Interviewer: The target is a bacterial DUF2283 domain-containing protein.

Target sequence: MRLHVAQEADALYLRLDDSKIVESEEVSPGIVLDFNADNQVVGVEFLHLSRRTPSVETEKLVFETVPSVAAR

Starting minibinder sequence: GYVDVDDAIRILKRVARRKDVKNKDAILYAAEKLEEEAKNKEMKESEVIEKTKEYINEAKNLNEDEKKEVKRIIALIKLHFDYLQ

The two are predicted to dock like this:
Amino acid sequence: MRLHVAQEADALYLRLDDSKIVESEEVSPGIVLDFNADNQVVGVEFLHLSRRTPSVETEKLVFETVPSVAAR
Amino acid sequence: GYVDVDDAIRILKRVARRKDVKNKDAILYAAEKLEEEAKNKEMKESEVIEKTKEYINEAKNLNEDEKKEVKRIIALIKLHFDYLQ
């Protein structure tokens, strides 16, 4: 799984696997899904990050999993 | 490094279909030229980008707002590149 972020594009792209993309669909303004031949989503593109309120902070990423084992 | 030219072609064709894009015909021309002239699907990233810019400029003289749109589109193409070995 790869996450690419580009401020110059004002966009980010989450790629879930390396299977080939055969179709794309903009499911809402600024959100594009990429599909493989099995009609599974393999990529998600977010456009116009700076137009969101609040705008997306692209210099920081927090990755957390749920559920987690309670910390001691 | 080397990239899959099909990624650039796909993004250019998709962008050319959006209603809010000003340079649709020039962008589509570049996608078709890349598809026509790429003999191998793998090319250096710099070559794909330079050829894309060249083909867009062949199709249209760009004003400053249109140049900004092209820069954003180029950055979007790079966002989708998966670098090959």

Designer: All structures and binding outcomes here are predicted, not measured.

Interviewer: Any binding penalty from the binder swap p.Asp82Ala?

Designer: None; it's a predicted bonus. Binder Asp82, in helix 4, forms a salt bridge with target Arg2, whereas alanine rests against target His4. Elsewhere, binder Arg10 trades its bridge to target Asp34 for contacts with target Glu23 and the Ile21 backbone, and binder Leu79 loses a backbone hydrogen bond to target His4. The gain may come from this broader resettling. This design becomes the parent.

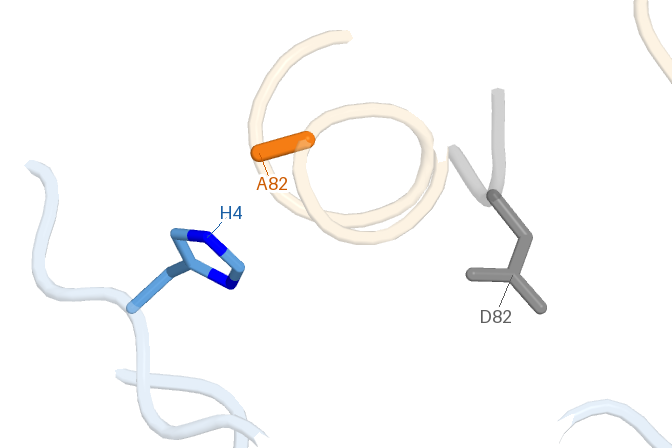
The swap p.Asp82Ala beside target His4, with the old side chain gray, the new one orange and target residues blue. Each close-up shows one of several predicted models, with close polar atoms joined by dashes; the description keeps to bonds found in a majority of the models.

Interviewer: Is binding gained or reduced with p.Tyr83Trp?

Designer: Sharply reduced, in the prediction. Binder Tyr83, in helix 4, lies against target Arg15 and Asp18. With tryptophan, the binder cannot be placed reliably, so there are no new contacts to explain why. The parent stays.

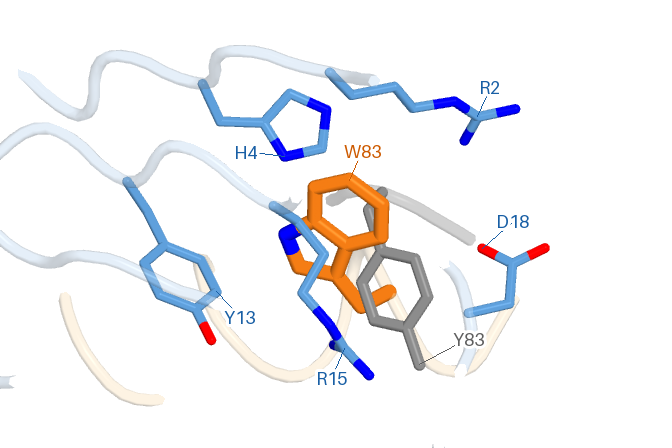
The swap p.Tyr83Trp near target Arg2, Arg15 and Asp18.

Interviewer: Does p.Lys41Glu tend to improve or spoil binding?

Designer: It is predicted to spoil it badly. Binder Lys41 sits in a loop with no lasting target contact, yet reversing its charge leaves the complex uncertain. The contacts don't account for this.

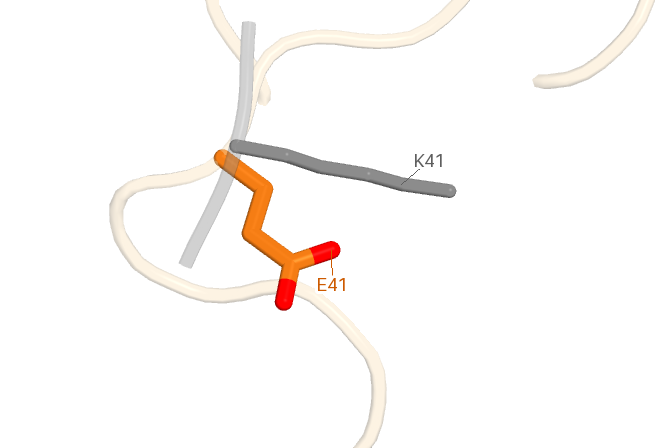
The swap p.Lys41Glu, with no target residue near enough to draw.

Interviewer: Any penalty from p.Arg18Lys?

Designer: None predicted, and no real bonus either. Binder Arg18, in a loop, forms a salt bridge with target Glu26 and a hydrogen bond with target His48. Lysine keeps only the bridge, suggesting that the positive charge is what matters. The parent keeps arginine.

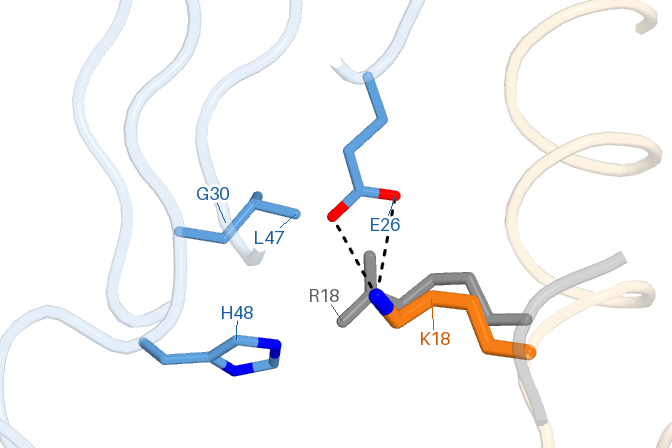
The swap p.Arg18Lys near target Glu26 and His48.

Interviewer: Is binding gained or reduced with p.Ile27Leu plus p.Ile49Leu?

Designer: Predicted binding is greatly reduced. These binder residues, in helices 2 and 3, have no consistent contact with the target, and the variant finds no dependable docking. Altered side-chain branching might disturb the binder's own packing, but neither swap can be singled out.

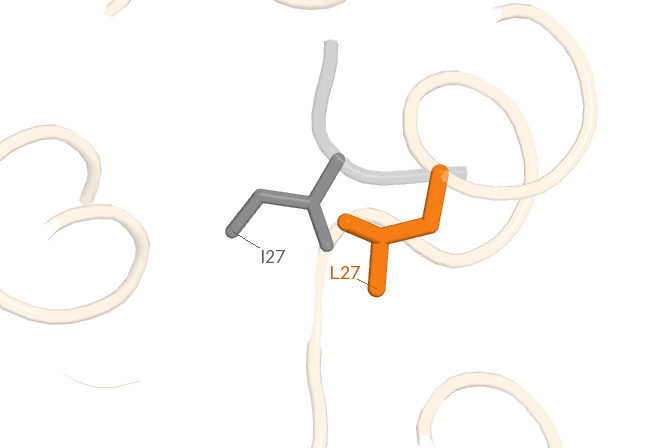
The swap p.Ile27Leu, with no target residue within drawing range.

Interviewer: Does pairing p.Tyr83Trp with p.Leu84Tyr improve or spoil binding?

Designer: It greatly improves predicted binding. Binder Trp83 covers target Arg2 and Asp17 as well as Arg15 and Asp18. Binder Leu84 has no steady partner, but tyrosine there hydrogen-bonds to target Arg15, which also gains a salt bridge from binder Asp7.

Tryptophan alone fares badly, so Tyr84 makes the difference in its presence, perhaps by holding target Arg15 where the broad ring can pack against it. Both swaps enter the parent.

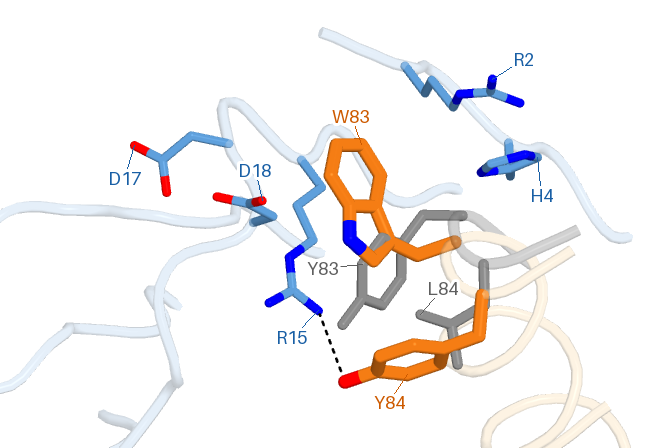
The swaps p.Tyr83Trp and p.Leu84Tyr near target Arg2, Arg15, Asp17 and Asp18.

Interviewer: Any penalty from p.Asp7Val with p.Leu79Tyr?

Designer: Yes, a large predicted one, with no trustworthy bound arrangement. In the parent, binder Asp7 in helix 1 pairs with target Arg15, while binder Leu79 in helix 4 nestles among target His4, Val5, Ala6, Ala11, Leu12 and Tyr13. Valine cannot form a salt bridge, and tyrosine may overfill that largely nonpolar site. Either could be responsible.

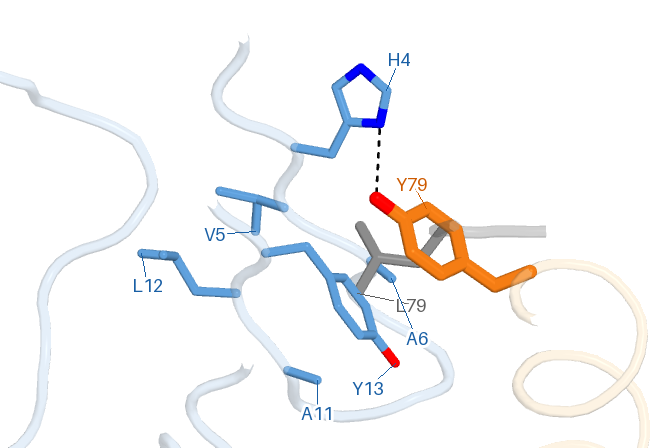
The swap p.Leu79Tyr among target His4, Val5, Ala6, Ala11, Leu12 and Tyr13.

Interviewer: Is binding gained or reduced with p.Leu76Val?

Designer: Reduced, as modelled. Binder Leu76, in helix 4, presses against target Glu45 and Leu47. Valine only grazes those residues and target Ala9. It is still nonpolar, but seems too short to fill the space.

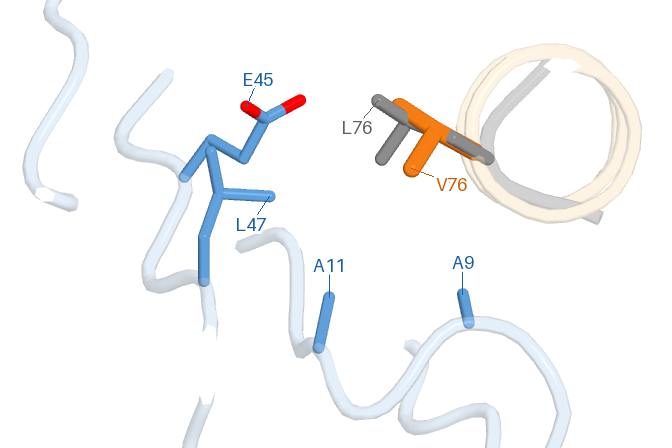
The swap p.Leu76Val near target Ala9, Glu45 and Leu47.

Interviewer: Do p.Arg18Ser and p.Trp83Tyr together improve or spoil binding?

Designer: They are expected to spoil it severely. Serine gives up the salt bridge to target Glu26. Binder Tyr83 still touches target Arg2, Arg15 and Asp18, and hydrogen-bonds to the backbone of target Asp17 and Asp18, but binder Asp7 and Tyr84 both release target Arg15. This trial cannot divide the cost between the swaps.

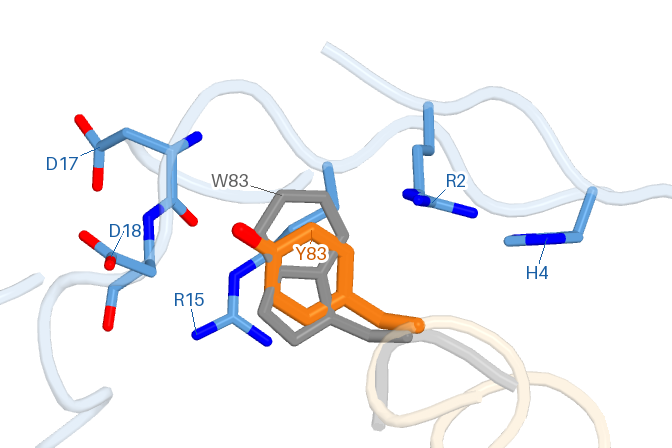
The swap p.Trp83Tyr near target Arg2, Arg15, Asp17 and Asp18.

Interviewer: Any penalty from p.Arg18Ile alone?

Designer: Yes, a heavy computed penalty. Isoleucine loses the bridge to target Glu26 and finds no replacement. Binder Arg10 also stops packing against target Ser24, and binder Asp7 and Tyr84 lose target Arg15. Since lysine is tolerated in the earlier parent, a positive charge here probably helps seat the whole binder.

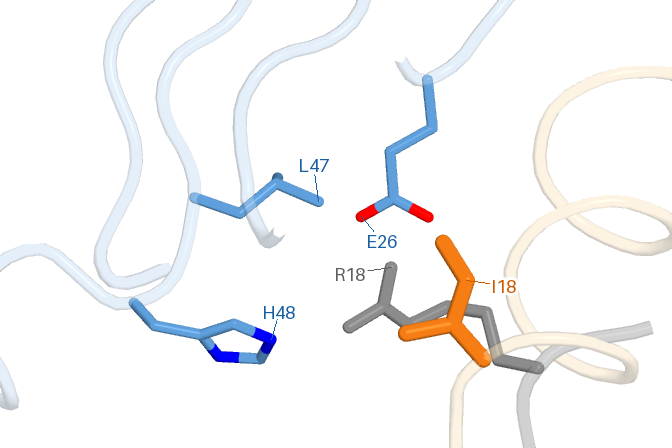
The swap p.Arg18Ile near target Glu26, Leu47 and His48.

Interviewer: Is binding gained or reduced with p.Asp4Gln plus p.His80Asn?

Designer: Much reduced, by prediction. Binder Asp4, in a loop, bridges to target Lys20, which neutral glutamine merely brushes. Binder His80, in helix 4, leans on target Tyr13 and hydrogen-bonds to target Glu45; the smaller asparagine hardly reaches either. Binder Asp6 also loses target Lys20, and binder Asp7 and Tyr84 lose target Arg15. Both swaps may contribute.

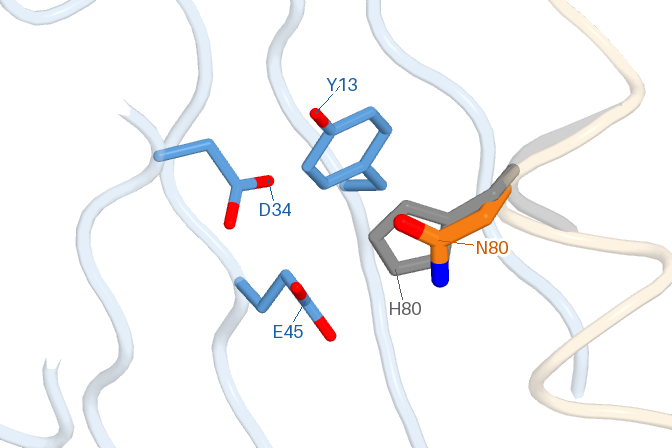
The swap p.His80Asn near target Tyr13, Asp34 and Glu45.

Interviewer: Does p.Ala75Val tend to improve or spoil binding?

Designer: It badly spoils predicted binding. Binder Ala75, in helix 4, sits against Glu8 and Ala9 in a target helix. Valine yields no convincing complex, possibly because its branched side chain crowds this close approach.

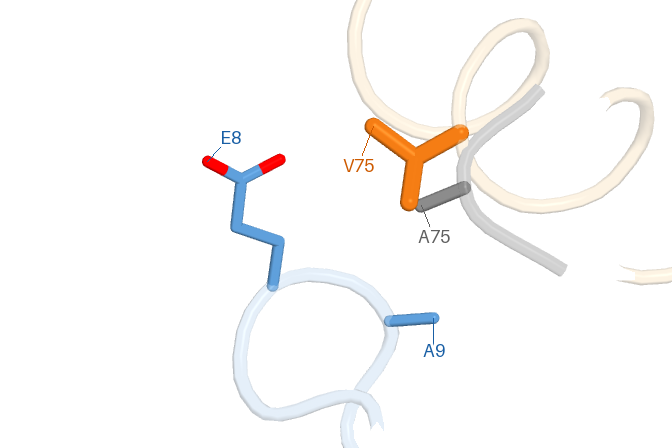
The swap p.Ala75Val beside target Glu8 and Ala9.

Interviewer: Any penalty from p.Ala75Lys?

Designer: Yes, a large one is predicted. Lysine still lies against target Glu8 and Ala9, but gains no salt bridge with the glutamate. Taken with valine, this suggests that the position needs a small side chain.

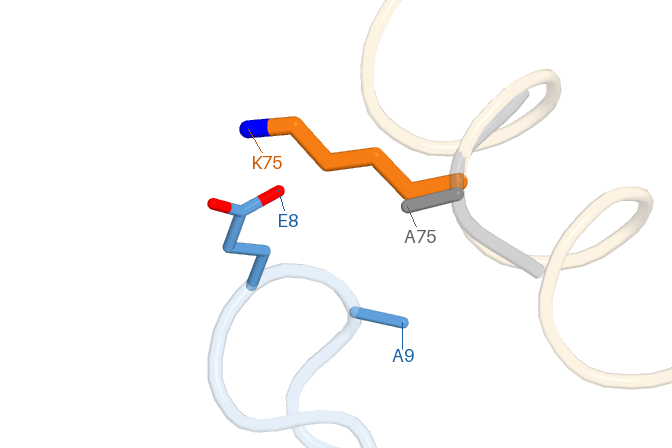
The swap p.Ala75Lys beside target Glu8 and Ala9.

Interviewer: Is binding gained or reduced with p.Trp83Met?

Designer: Modelled binding is sharply reduced. Methionine keeps contact with target Arg15 and Asp18 but loses target Arg2 and Asp17. Binder Asp7 and Tyr84 let go of target Arg15, and binder Arg72 comes close to the like-charged target Arg51. A flexible chain apparently cannot replace the broad, rigid ring.

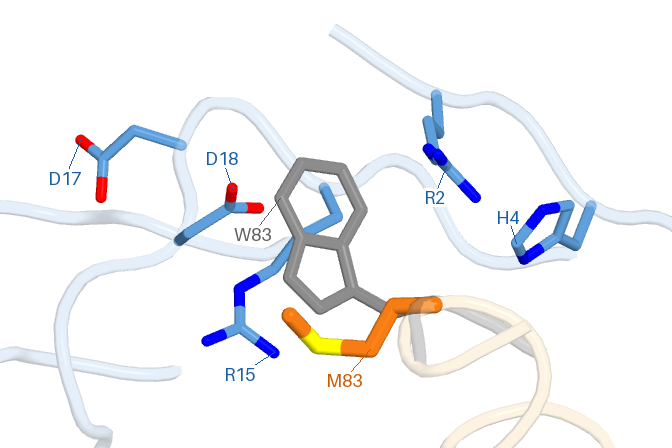
The swap p.Trp83Met near target Arg2, Arg15, Asp17 and Asp18.

Interviewer: Does p.Leu76Lys improve or spoil binding?

Designer: It is predicted to spoil it severely. Leucine fits against target Glu45 and Leu47, while the lysine variant has no reliable placement. Burying a charge beside target Leu47 may cost more than the nearby glutamate can repay.

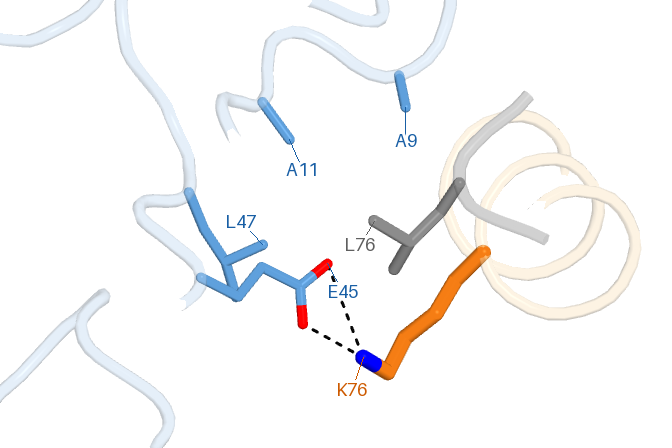
The swap p.Leu76Lys near target Ala9, Glu45 and Leu47.

Interviewer: Any penalty from p.Leu79Ile with p.Ala82Asp?

Designer: Yes, a steep predicted one. Isoleucine gains a backbone hydrogen bond to target His4 but loses target Val5. Aspartate exchanges packing against target His4 for the original bridge to target Arg2. Meanwhile, binder Asp7 loses target Arg15, and binder Arg10 stops packing against target Glu23 and Ser24. The swaps aren't separated, but the new polar bonds evidently don't offset the losses.

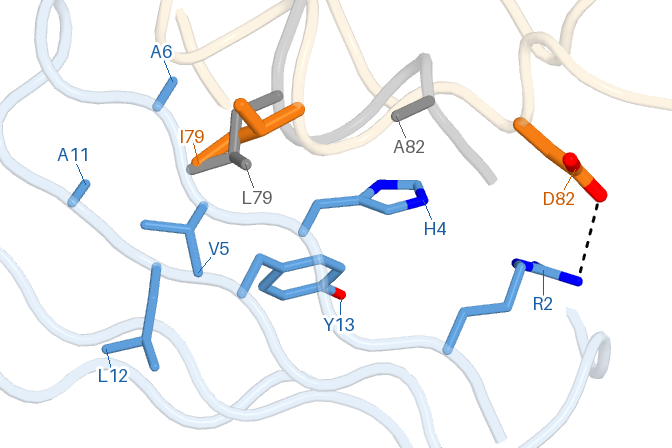
The swaps p.Leu79Ile and p.Ala82Asp near target Arg2, His4, Val5 and Tyr13.

Interviewer: Is binding gained or reduced with p.Arg14Ile plus p.Leu79Lys?

Designer: Greatly reduced in the prediction, which settles on no clear complex. Binder Arg14, in helix 1, rests on target Val32 and forms a salt bridge with target Glu45 that isoleucine cannot make. Lysine would also bring a charge into the mostly nonpolar site of binder Leu79. Either change might suffice.

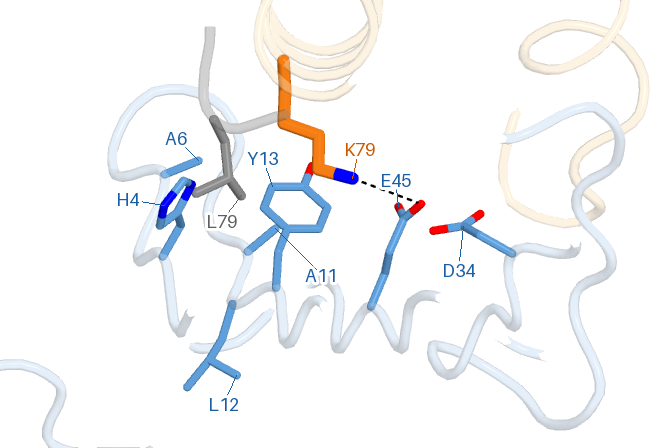
The swap p.Leu79Lys near target His4, Ala6, Ala11, Leu12 and Tyr13.

Interviewer: Does p.Asp7Ser tend to improve or spoil binding?

Designer: It badly spoils computed binding. Serine loses the aspartate's bridge to target Arg15, and binder Tyr84 loses its hydrogen bond to that same arginine. The negative charge plausibly positions target Arg15 for its other partners.

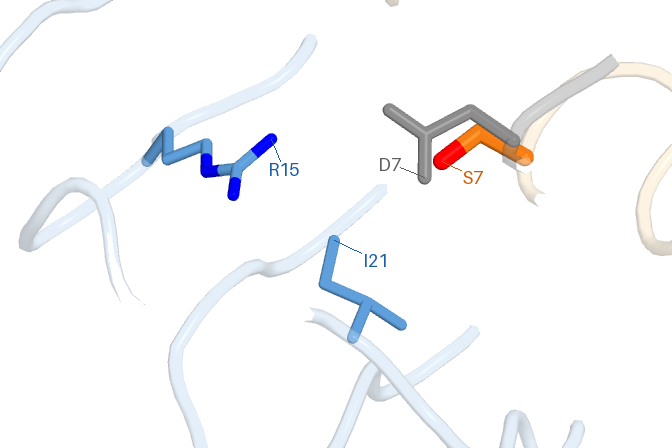
The swap p.Asp7Ser near target Arg15 and Ile21.

Interviewer: Which design is best overall?

Designer: The parent carrying p.Asp82Ala, p.Tyr83Trp and p.Leu84Tyr. It is predicted to bind far better than the starting design, with a confidently modelled interface.

Final sequence: GYVDVDDAIRILKRVARRKDVKNKDAILYAAEKLEEEAKNKEMKESEVIEKTKEYINEAKNLNEDEKKEVKRIIALIKLHFAWYQ

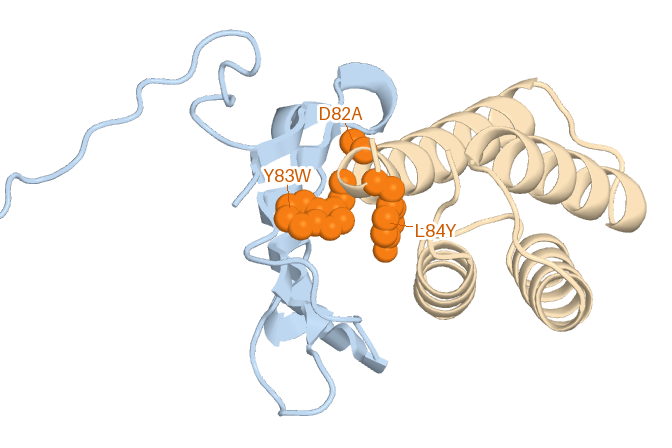
The whole final complex, with the target pale blue, the binder pale orange and side chains that differ from the start as orange spheres.

Interviewer: What does this target want from a binder?

Designer: The predictions favor a closely fitted helix 4. On the binder, that means small Ala75 against target Glu8 and Ala9, Leu76 reaching target Leu47, and alanine over aspartate at 82. They also favor keeping binder Leu79 in its nonpolar site and His80 against target Tyr13 and Glu45, though those positions change only in paired swaps.

Around target Arg15, they favor a combination from the binder: acidic Asp7, broad aromatic Trp83 and hydrogen-bonding Tyr84. A positive residue at binder position 18 suits target Glu26. The best design also pairs binder Arg14 with target Glu45, binder Asp4 and Asp6 with target Lys20, and binder Arg10 with target Ile21, Glu23 and Ser24.

On the binder, the predictions argue against bulk at 75, a shorter or charged side chain at 76, removing the charge at 7 or 18, and introducing Trp83 without Tyr84. Even swaps away from the interface can carry a large predicted cost.